# Swapping residues in a nanobody against Selenoprotein F

The target was Selenoprotein F from Mesangiospermae: MVADLVDDCRKCCTEDSDDSISKLVYSGAIIEVCMRKLVFYPEVVGFLEEDKDDFPYVESRYAYGSPPKLIMLDDKGEQKETIRIDNWKREHIRQFLTEKVKPAKSEA

The starting nanobody, numbered sequentially along its chain: QLQLVESGGGLVQAGGSMRLSCAASGSISGYFMGWHRQAPGKQRELVAAIIGGLIYYDDSVKGRFTISRDNTKNTVYLQMNSLKVEDTAVYYCARVDRSPSGKEYWGQGTQVTVSS

In silico complex, binder last:
Amino acid sequence: MVADLVDDCRKCCTEDSDDSISKLVYSGAIIEVCMRKLVFYPEVVGFLEEDKDDFPYVESRYAYGSPPKLIMLDDKGEQKETIRIDNWKREHIRQFLTEKVKPAKSEA
Amino acid sequence: QLQLVESGGGLVQAGGSMRLSCAASGSISGYFMGWHRQAPGKQRELVAAIIGGLIYYDDSVKGRFTISRDNTKNTVYLQMNSLKVEDTAVYYCARVDRSPSGKEYWGQGTQVTVSS
Repeated sequence: MVADLVDDCRKCCTEDSDDSISKLVYSGAIIEVCMRKLVFYPEVVGFLEEDKDDFPYVESRYAYGSPPKLIMLDDKGEQKETIRIDNWKREHIRQFLTEKVKPAKSEA
Repeated sequence: QLQLVESGGGLVQAGGSMRLSCAASGSISGYFMGWHRQAPGKQRELVAAIIGGLIYYDDSVKGRFTISRDNTKNTVYLQMNSLKVEDTAVYYCARVDRSPSGKEYWGQGTQVTVSS
């Protein structure tokens, strides 16, 4: 009988799943890549070539040997989370940044 | 097997210009192509690179150097303007393959000497 597994998932999914999403809102990000390794990541290249300019709160950083990753920043510019994007599609990178990176509070 | 041959190096006065060429024996389209340099007693460093439409420059050369390519001639160029004594080095061209190993191909290098 596997009713306990189903009930556990159900309870978890219906009550608490939405709260964790609000904690992932960031003020900016750094996309860090190794230029040499980009031969293995054409989706990341496509994002950097065509889409990156749509995200002024996202900086690119080139670091030797670094796998492609997003370093998420809070309002104070502190690094909160690092996310590997090795297998991400170009559209997934766009969608994630659109949903999770909000502009800093407006300035006059 | 791929061969890369650099040319165009030599002696130039500070403030001058020089254009390096890297002729490949095979295709360069879609690959990482990079210019690296190594000064005496220093580690080799990436100066400029191109992959697809994406271009990278080291901060020390930004605004002075321009990487370009001609896929029909399988050649990558480095236009170096406003040269400084600090740019003195052996300049190497490299291609990185999309194979699982990421095999690197290097030229033998061309000497650039900038005199004051």

All the structures and outcomes here came from computation, and none from experiment.

## Round 1: F32D

We began in the binder's CDR1 with F32D, and predicted affinity fell. F32 had rested against the target's M35 and R36, whereas the aspartate variant could not be placed reliably. An acid near an arginine might sound attractive, but the swap removed a broad nonpolar ring, which probably suited the methionine and the arginine's aliphatic stem. The starting design remained the parent sequence, the best so far and the basis for the next swap.

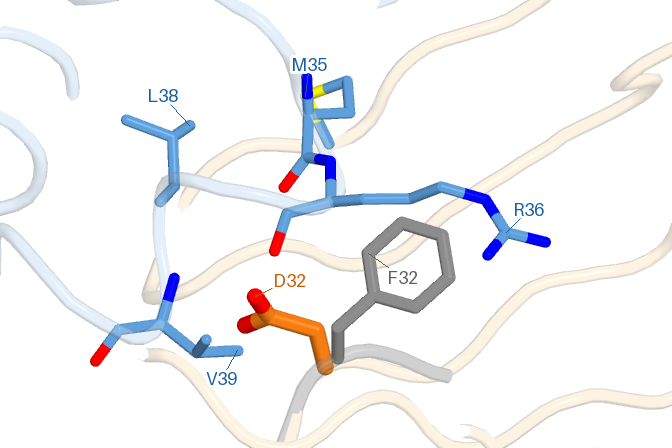
F32D laid onto the earlier pose, with the old side chain gray, the new one orange, and target residues M35, R36, L38 and V39 blue. The close-ups each come from a single predicted structure, whose polar contacts are dashed; only those that persist from model to model count as bonds in the text.

## Round 2: L54Y

Next came L54Y in CDR2, which left predicted affinity about where it was. Leucine had leaned on the target's L48 and E49. Tyrosine kept those partners, reached the target's M35 and Y62, and hydrogen-bonded to Y62. Elsewhere, binder L46 met target M35, and binder I51 met target V45. The richer contacts did not explain the flat result, and the swap was left behind.

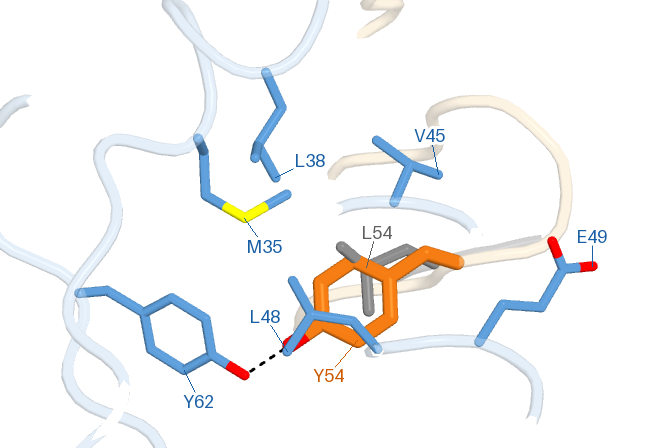
L54Y beside target residues M35, L38, V45, L48, E49 and Y62.

## Round 3: G53H, Y56V and V96W

This round combined G53H and Y56V in CDR2 with V96W in CDR3, and the variant was predicted to bind more weakly. In the parent sequence, the G53 backbone had hydrogen-bonded to target E49, Y56 had covered target M35 and Y62, and V96 had sat against target V39. No dependable arrangement emerged afterward. Losing the tyrosine ring or crowding in a tryptophan could have been responsible, but no swap could be singled out. All were dropped.

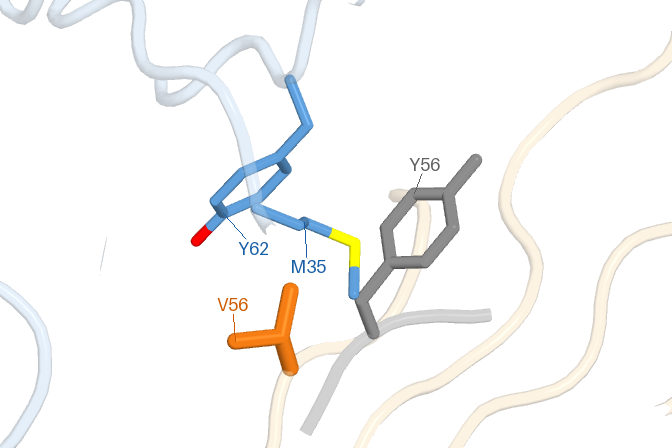
Y56V with the target's M35 and Y62.

## Round 4: G102F

G102F, in CDR3, was predicted to destabilize the complex. The glycine had only grazed the target's F40, so you might have pictured the new ring stacking there. Instead, the variant found no convincing pose. Perhaps the loop needed glycine's flexibility, or had no room for a ring. The glycine stayed.

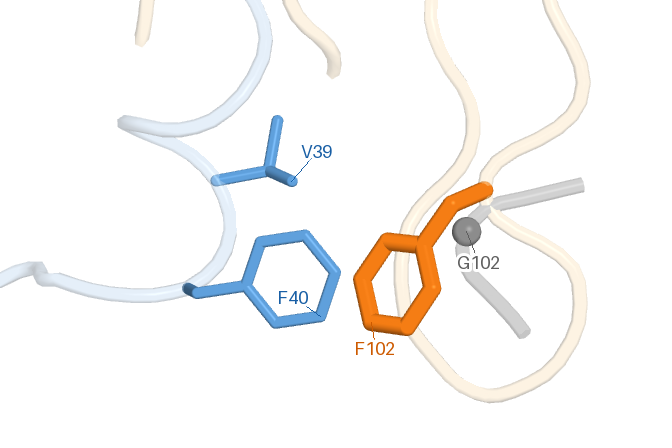
G102F near target residues V39 and F40.

## Round 5: V96Y

With V96Y in CDR3, the modelled interaction got weaker. Valine had made a compact hydrophobic contact with the target's V39, and with tyrosine the binder's position became uncertain. A long, rigid ring with a polar tip may have fitted this space poorly. That reading also agreed with the mixed round containing tryptophan here. The parent sequence was unchanged.

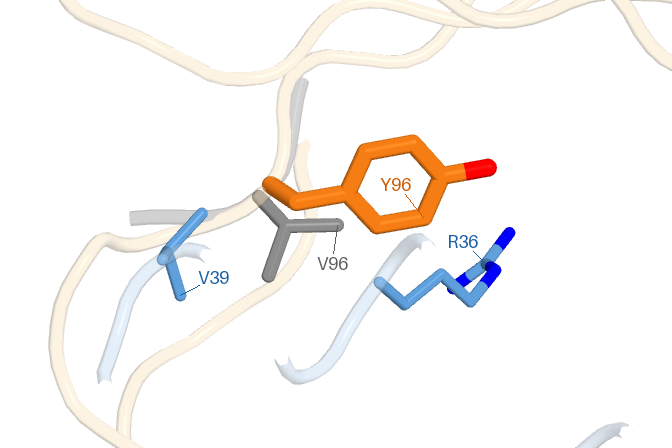
V96Y superimposed on the earlier pose, with target R36 and V39.

## Round 6: P100V

Farther along CDR3, P100V was expected neither to help nor to hurt. Proline had brushed the target's F40, and valine did the same. This position apparently lay at the fringe of the interface, where either small nonpolar residue would serve. Proline was retained.

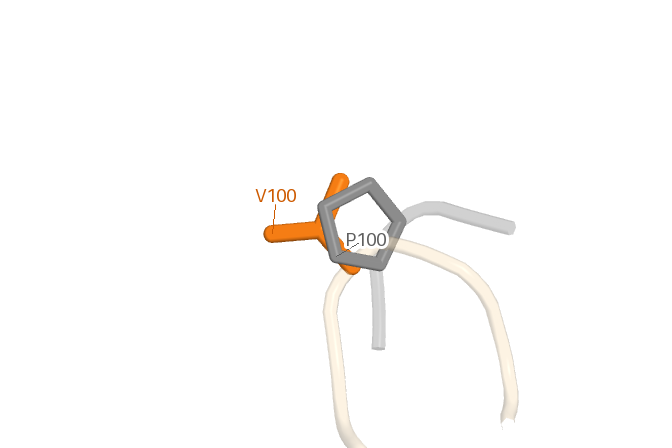
P100V, with no target residue near enough to be drawn.

## Round 7: V96I

The CDR3 swap V96I came next, and predicted affinity rose sharply. Isoleucine kept valine's contact with target V39 and extended to target R36. Other binder residues joined in: F32 now reached target V39, while S99 settled against target F40 and formed a backbone-to-backbone hydrogen bond with V39.

Compare that with tyrosine at the same position. Isoleucine added just one carbon and preserved valine's branched, nonpolar character, which plausibly filled a small gap and let the loop seat more closely. This variant became the parent sequence.

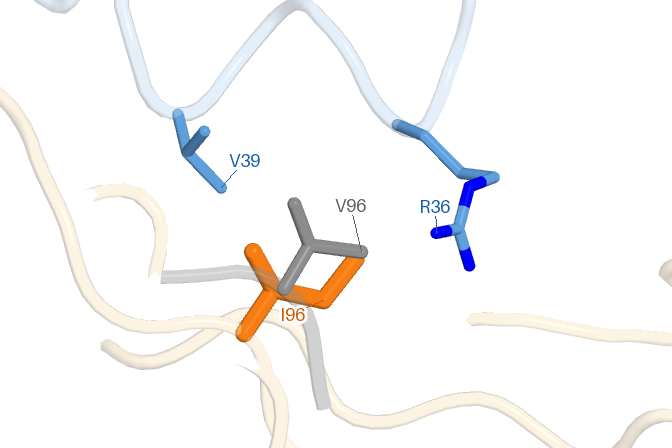
V96I alongside the target's R36 and V39.

## Round 8: I51L

With I51L in CDR2, the nanobody was predicted to bind more tightly. Isoleucine had touched the target's M35, L38 and V39, while leucine's packing in this model narrowed to L38. Meanwhile, the binder's framework residue L46 picked up target R36. These side chains are isomers, so the gain presumably came from shape, although the contacts alone did not account for it. I51L was carried forward with V96I.

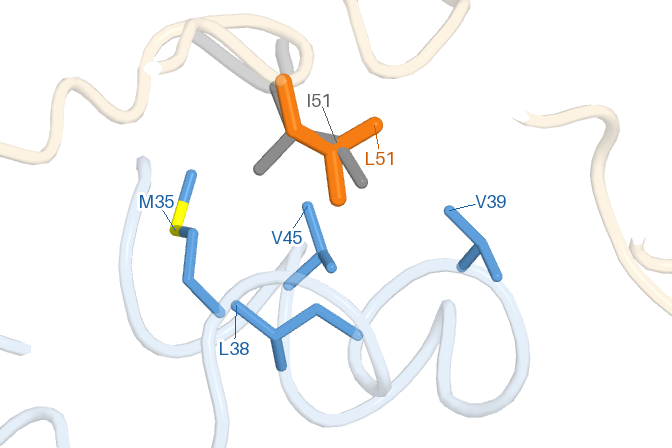
I51L among target residues M35, L38, V39 and V45.

## Round 9: I50V

Next door in CDR2, I50V was predicted to destabilize the complex severely. Both isoleucine and valine made only glancing contact with target M35. The visible losses lay in the binder's framework, where H36 gave up its hydrogen bond to target R36, and L46 came away from target M35 and R36. Trimming the side chain may have altered how the binder sat in this sequence context. The swap was not adopted in this round.

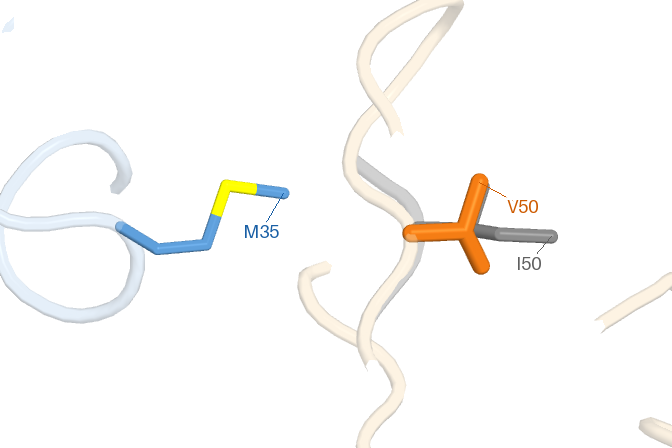
I50V next to the target's M35.

## Round 10: G52H

G52H, also in CDR2, made the modelled interaction much weaker. Glycine had scarcely reached target E49, and histidine found new packing against target V45. However, binder L46 lost target R36, and binder S99 lost both its backbone bond to target V39 and its contact with F40. Added bulk in CDR2 seemed to have disturbed the seating of CDR3, and the variant was discarded.

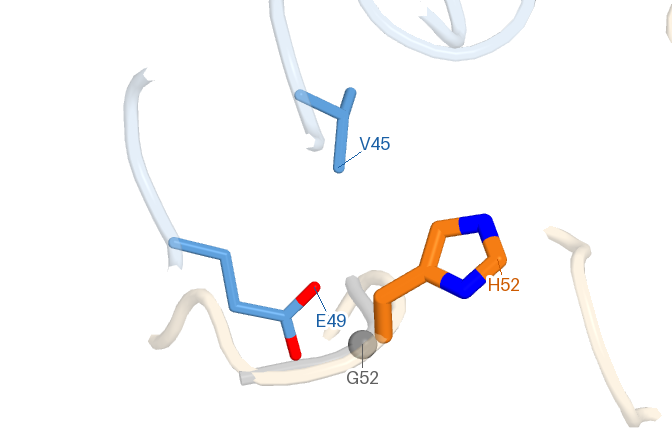
G52H with target residues V45 and E49.

## Round 11: L54F

Back at CDR2 position 54, L54F brought a steep fall in predicted affinity. Leucine had been nestled against the target's V45, L48 and E49. With phenylalanine the pose shifted, and the ring lay against target I31, V33, L48, S60 and R61.

Binder G53 gained a backbone bond to target L48, and binder F32 gained target L38. But F32 left target R36 and V39, and binder H36 lost its bond to R36. Accommodating the ring probably cost more than it returned, so leucine stayed.

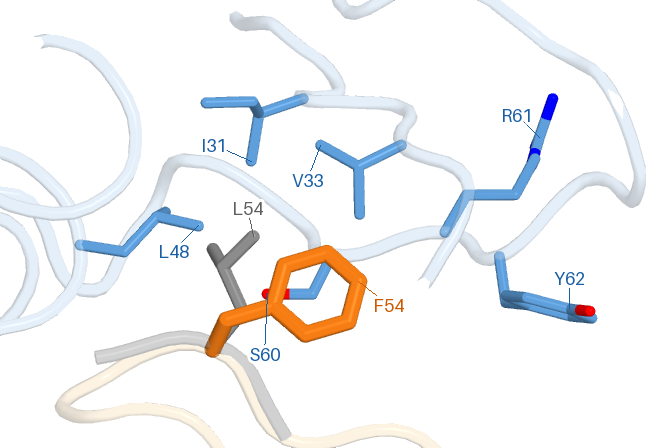
L54F with the old binder laid onto the new pose, showing target I31, V33, L48, S60, R61 and Y62.

## Round 12: L54V

At the same CDR2 position, L54V was expected to hurt badly. Where leucine had reached the target's V45, L48 and E49, the valine variant yielded no trustworthy pose. In this version of the loop, the shorter side chain may have fallen short of the patch. Size alone was a poor guide, though, since tyrosine had been tolerated in an earlier background and phenylalanine had not in this one. The parent sequence stood.

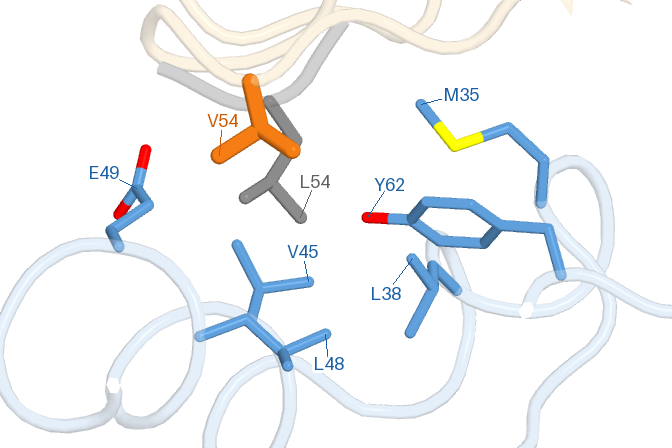
L54V placed on the earlier pose, with target M35, L38, V45, L48, E49 and Y62.

## Round 13: G52A

G52A added a methyl group to CDR2, and the binder was predicted to bind far more weakly. Glycine had skimmed target E49, and alanine only skimmed V45 and E49. Yet the binder's H36 and L46 both lost hold of target R36. Since a small side chain and a large one had both been costly, the loop may have depended on a backbone shape that glycine adopts most easily. G52 was kept.

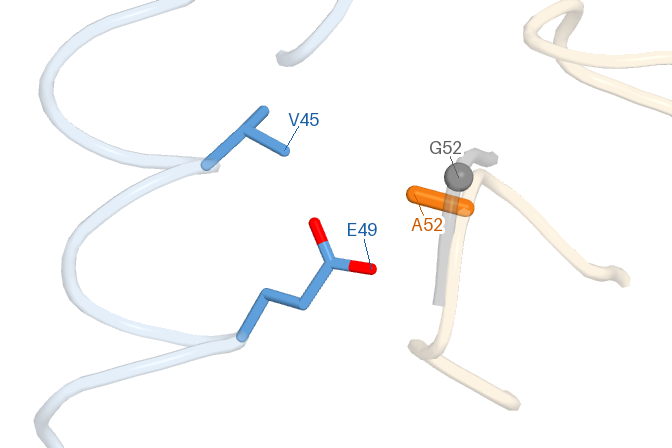
G52A near the target's V45 and E49.

## Round 14: I50V, G53R and L54V

Three CDR2 swaps arrived together, I50V, G53R and L54V, and they were predicted to stabilize the complex. V50, like isoleucine, hardly met target M35. R53 preserved glycine's backbone hydrogen bond to target E49, bonded to that residue's own backbone, lay along it, and formed a salt bridge with target E50. V54 kept target L48 and traded V45 and E49 for M35 and Y62. Binder L46 let go of target R36.

Recall that I50V and L54V had each been very costly alone. A positive arginine beside neighboring glutamates offered an appealing explanation for the reversal, but G53R was never tried by itself, so the credit belonged to the combination. All three entered the parent sequence.

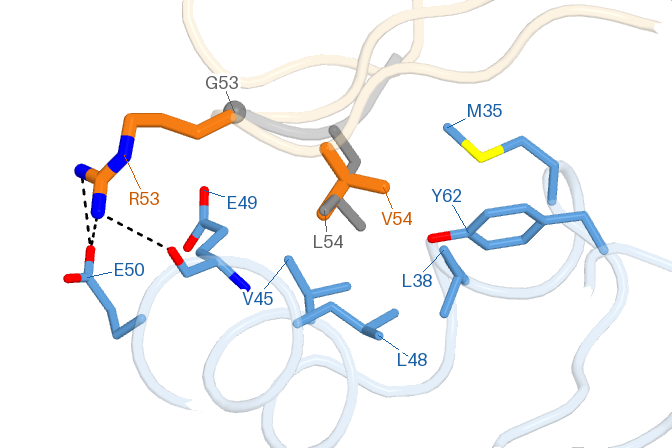
L54V and G53R with target residues M35, L38, V45, L48, E49, E50 and Y62.

## Round 15: Y56V

When Y56V was made on its own in CDR2, predicted affinity fell a long way. Tyrosine had spanned the target's M35 and Y62, and with valine no credible complex was found. Aromatic rings pair well with methionine and with other rings, and a short, branched side chain probably could not replace that surface. The swap was rejected.

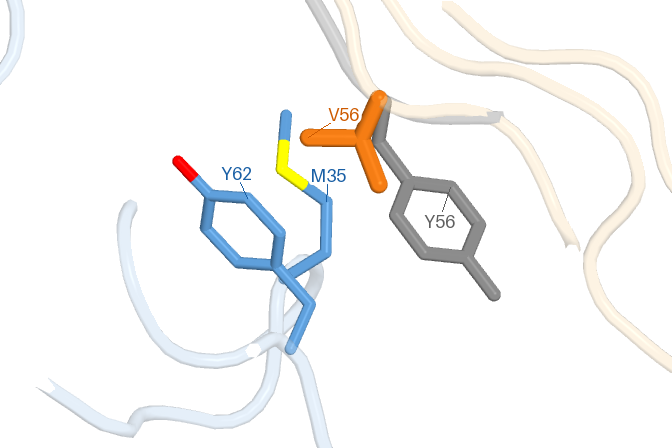
Y56V overlaid on the earlier pose, beside target M35 and Y62.

## Round 16: A49F, Y56T and S99A

A49F and Y56T in CDR2, together with S99A in CDR3, weakened the modelled interaction greatly. A49 had touched target M35, Y56 had touched target M35 and Y62, and S99 had bonded to the backbone of target V39 while resting on F40. The variant's placement was too uncertain to reveal new contacts. Crowding at position 49 and the missing ring at 56 were both plausible causes, but could not be separated. None of the swaps was kept.

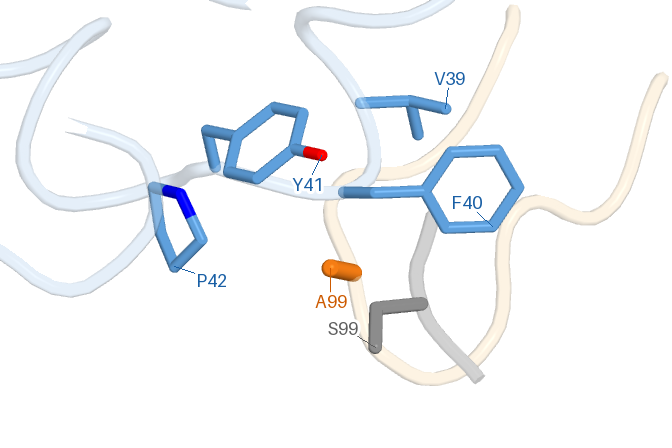
S99A with the target's V39, F40, Y41 and P42.

## Round 17: Y56N

The CDR2 variant Y56N was predicted to bind much more weakly. Tyrosine's packing against target M35 and Y62 gave way to an unresolved pose. A small polar residue had now fared like a small nonpolar one, which suggested that the ring's breadth and reach mattered. Tyrosine remained.

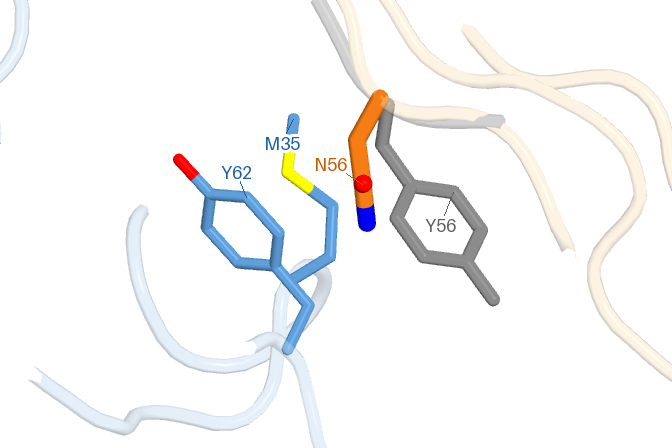
Y56N mapped onto the earlier pose, with target M35 and Y62.

## Round 18: A49V, G52R and P100D

Here A49V and G52R in CDR2 accompanied P100D in CDR3, and the set was expected to hurt considerably. V49 still met target M35, and D100 lost proline's faint touch on target F40. R52 formed salt bridges with target E49 and E50, where glycine had merely brushed E49.

Elsewhere, binder F32 exchanged target R36 for L38 and V45, binder L51 exchanged target L38 for E49, and binder H36 lost its bond to R36. The new salt bridges apparently could not offset this rearrangement, whichever swap caused it, and the set was dropped.

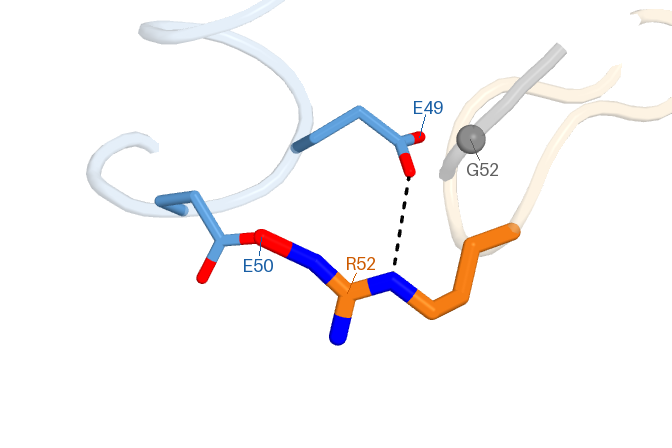
G52R with the old binder superimposed on the new pose, beside target E49 and E50.

## Round 19: G52I, Y56E and E104N

G52I and Y56E in CDR2, with E104N in CDR3, were predicted to destabilize the complex heavily. The binder took a different pose. Position 52 left the edge of target E49 for Y57, V58 and E59. E56 only grazed target K76, in place of tyrosine's hold on M35 and Y62. N104 had no stable partner, whereas E104 had formed a salt bridge with target R36. A glycine, a ring and a charge had all gone at once, so their effects could not be disentangled. The parent sequence was retained.

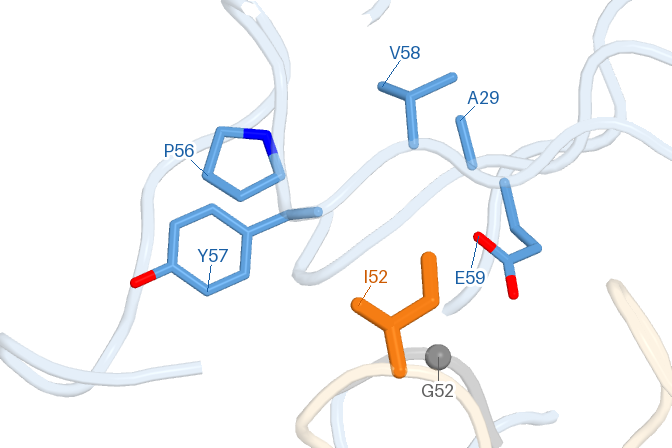
G52I with the old binder laid onto the new pose, showing target A29, P56, Y57, V58 and E59.

## The design with I50V, I51L, G53R, L54V and V96I

The best design overall came from round 14. It had a confidently modelled interface and was predicted to bind far more tightly than the starting nanobody.

Its sequence was: QLQLVESGGGLVQAGGSMRLSCAASGSISGYFMGWHRQAPGKQRELVAAVLGRVIYYDDSVKGRFTISRDNTKNTVYLQMNSLKVEDTAVYYCARIDRSPSGKEYWGQGTQVTVSS

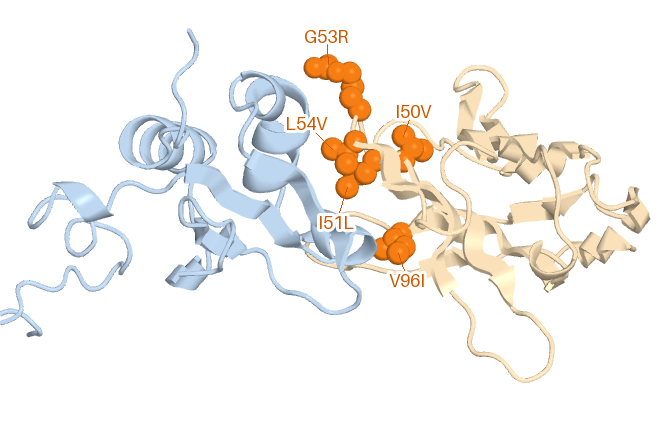
The whole final complex, with the target pale blue, the binder pale orange, and side chains that differ from the start as orange spheres.

So what did this target want? The predictions favored close nonpolar packing around its M35, L38 and V39. The binder supplied that through aromatic F32 and Y56, with Y56 also meeting target Y62, and through aliphatic L46, A49, L51 and I96. Small adjustments of shape paid off at positions 51 and 96.

They also favored polar partners around that patch: H36 and an acidic E104 for target R36, and the S99 backbone for target V39. Toward the target's E49 and E50, they favored arginine at binder position 53 as a package with valines at 50 and 54.

The predictions argued against making either valine swap alone, replacing glycine at 52, putting a bulky ring at 96 or 102 or phenylalanine at 54, and removing the rings at 32 and 56. Above all, they favored keeping the existing network intact, because new contacts repeatedly came with lower predicted affinity when the binder's H36 lost its hydrogen bond to the target's R36.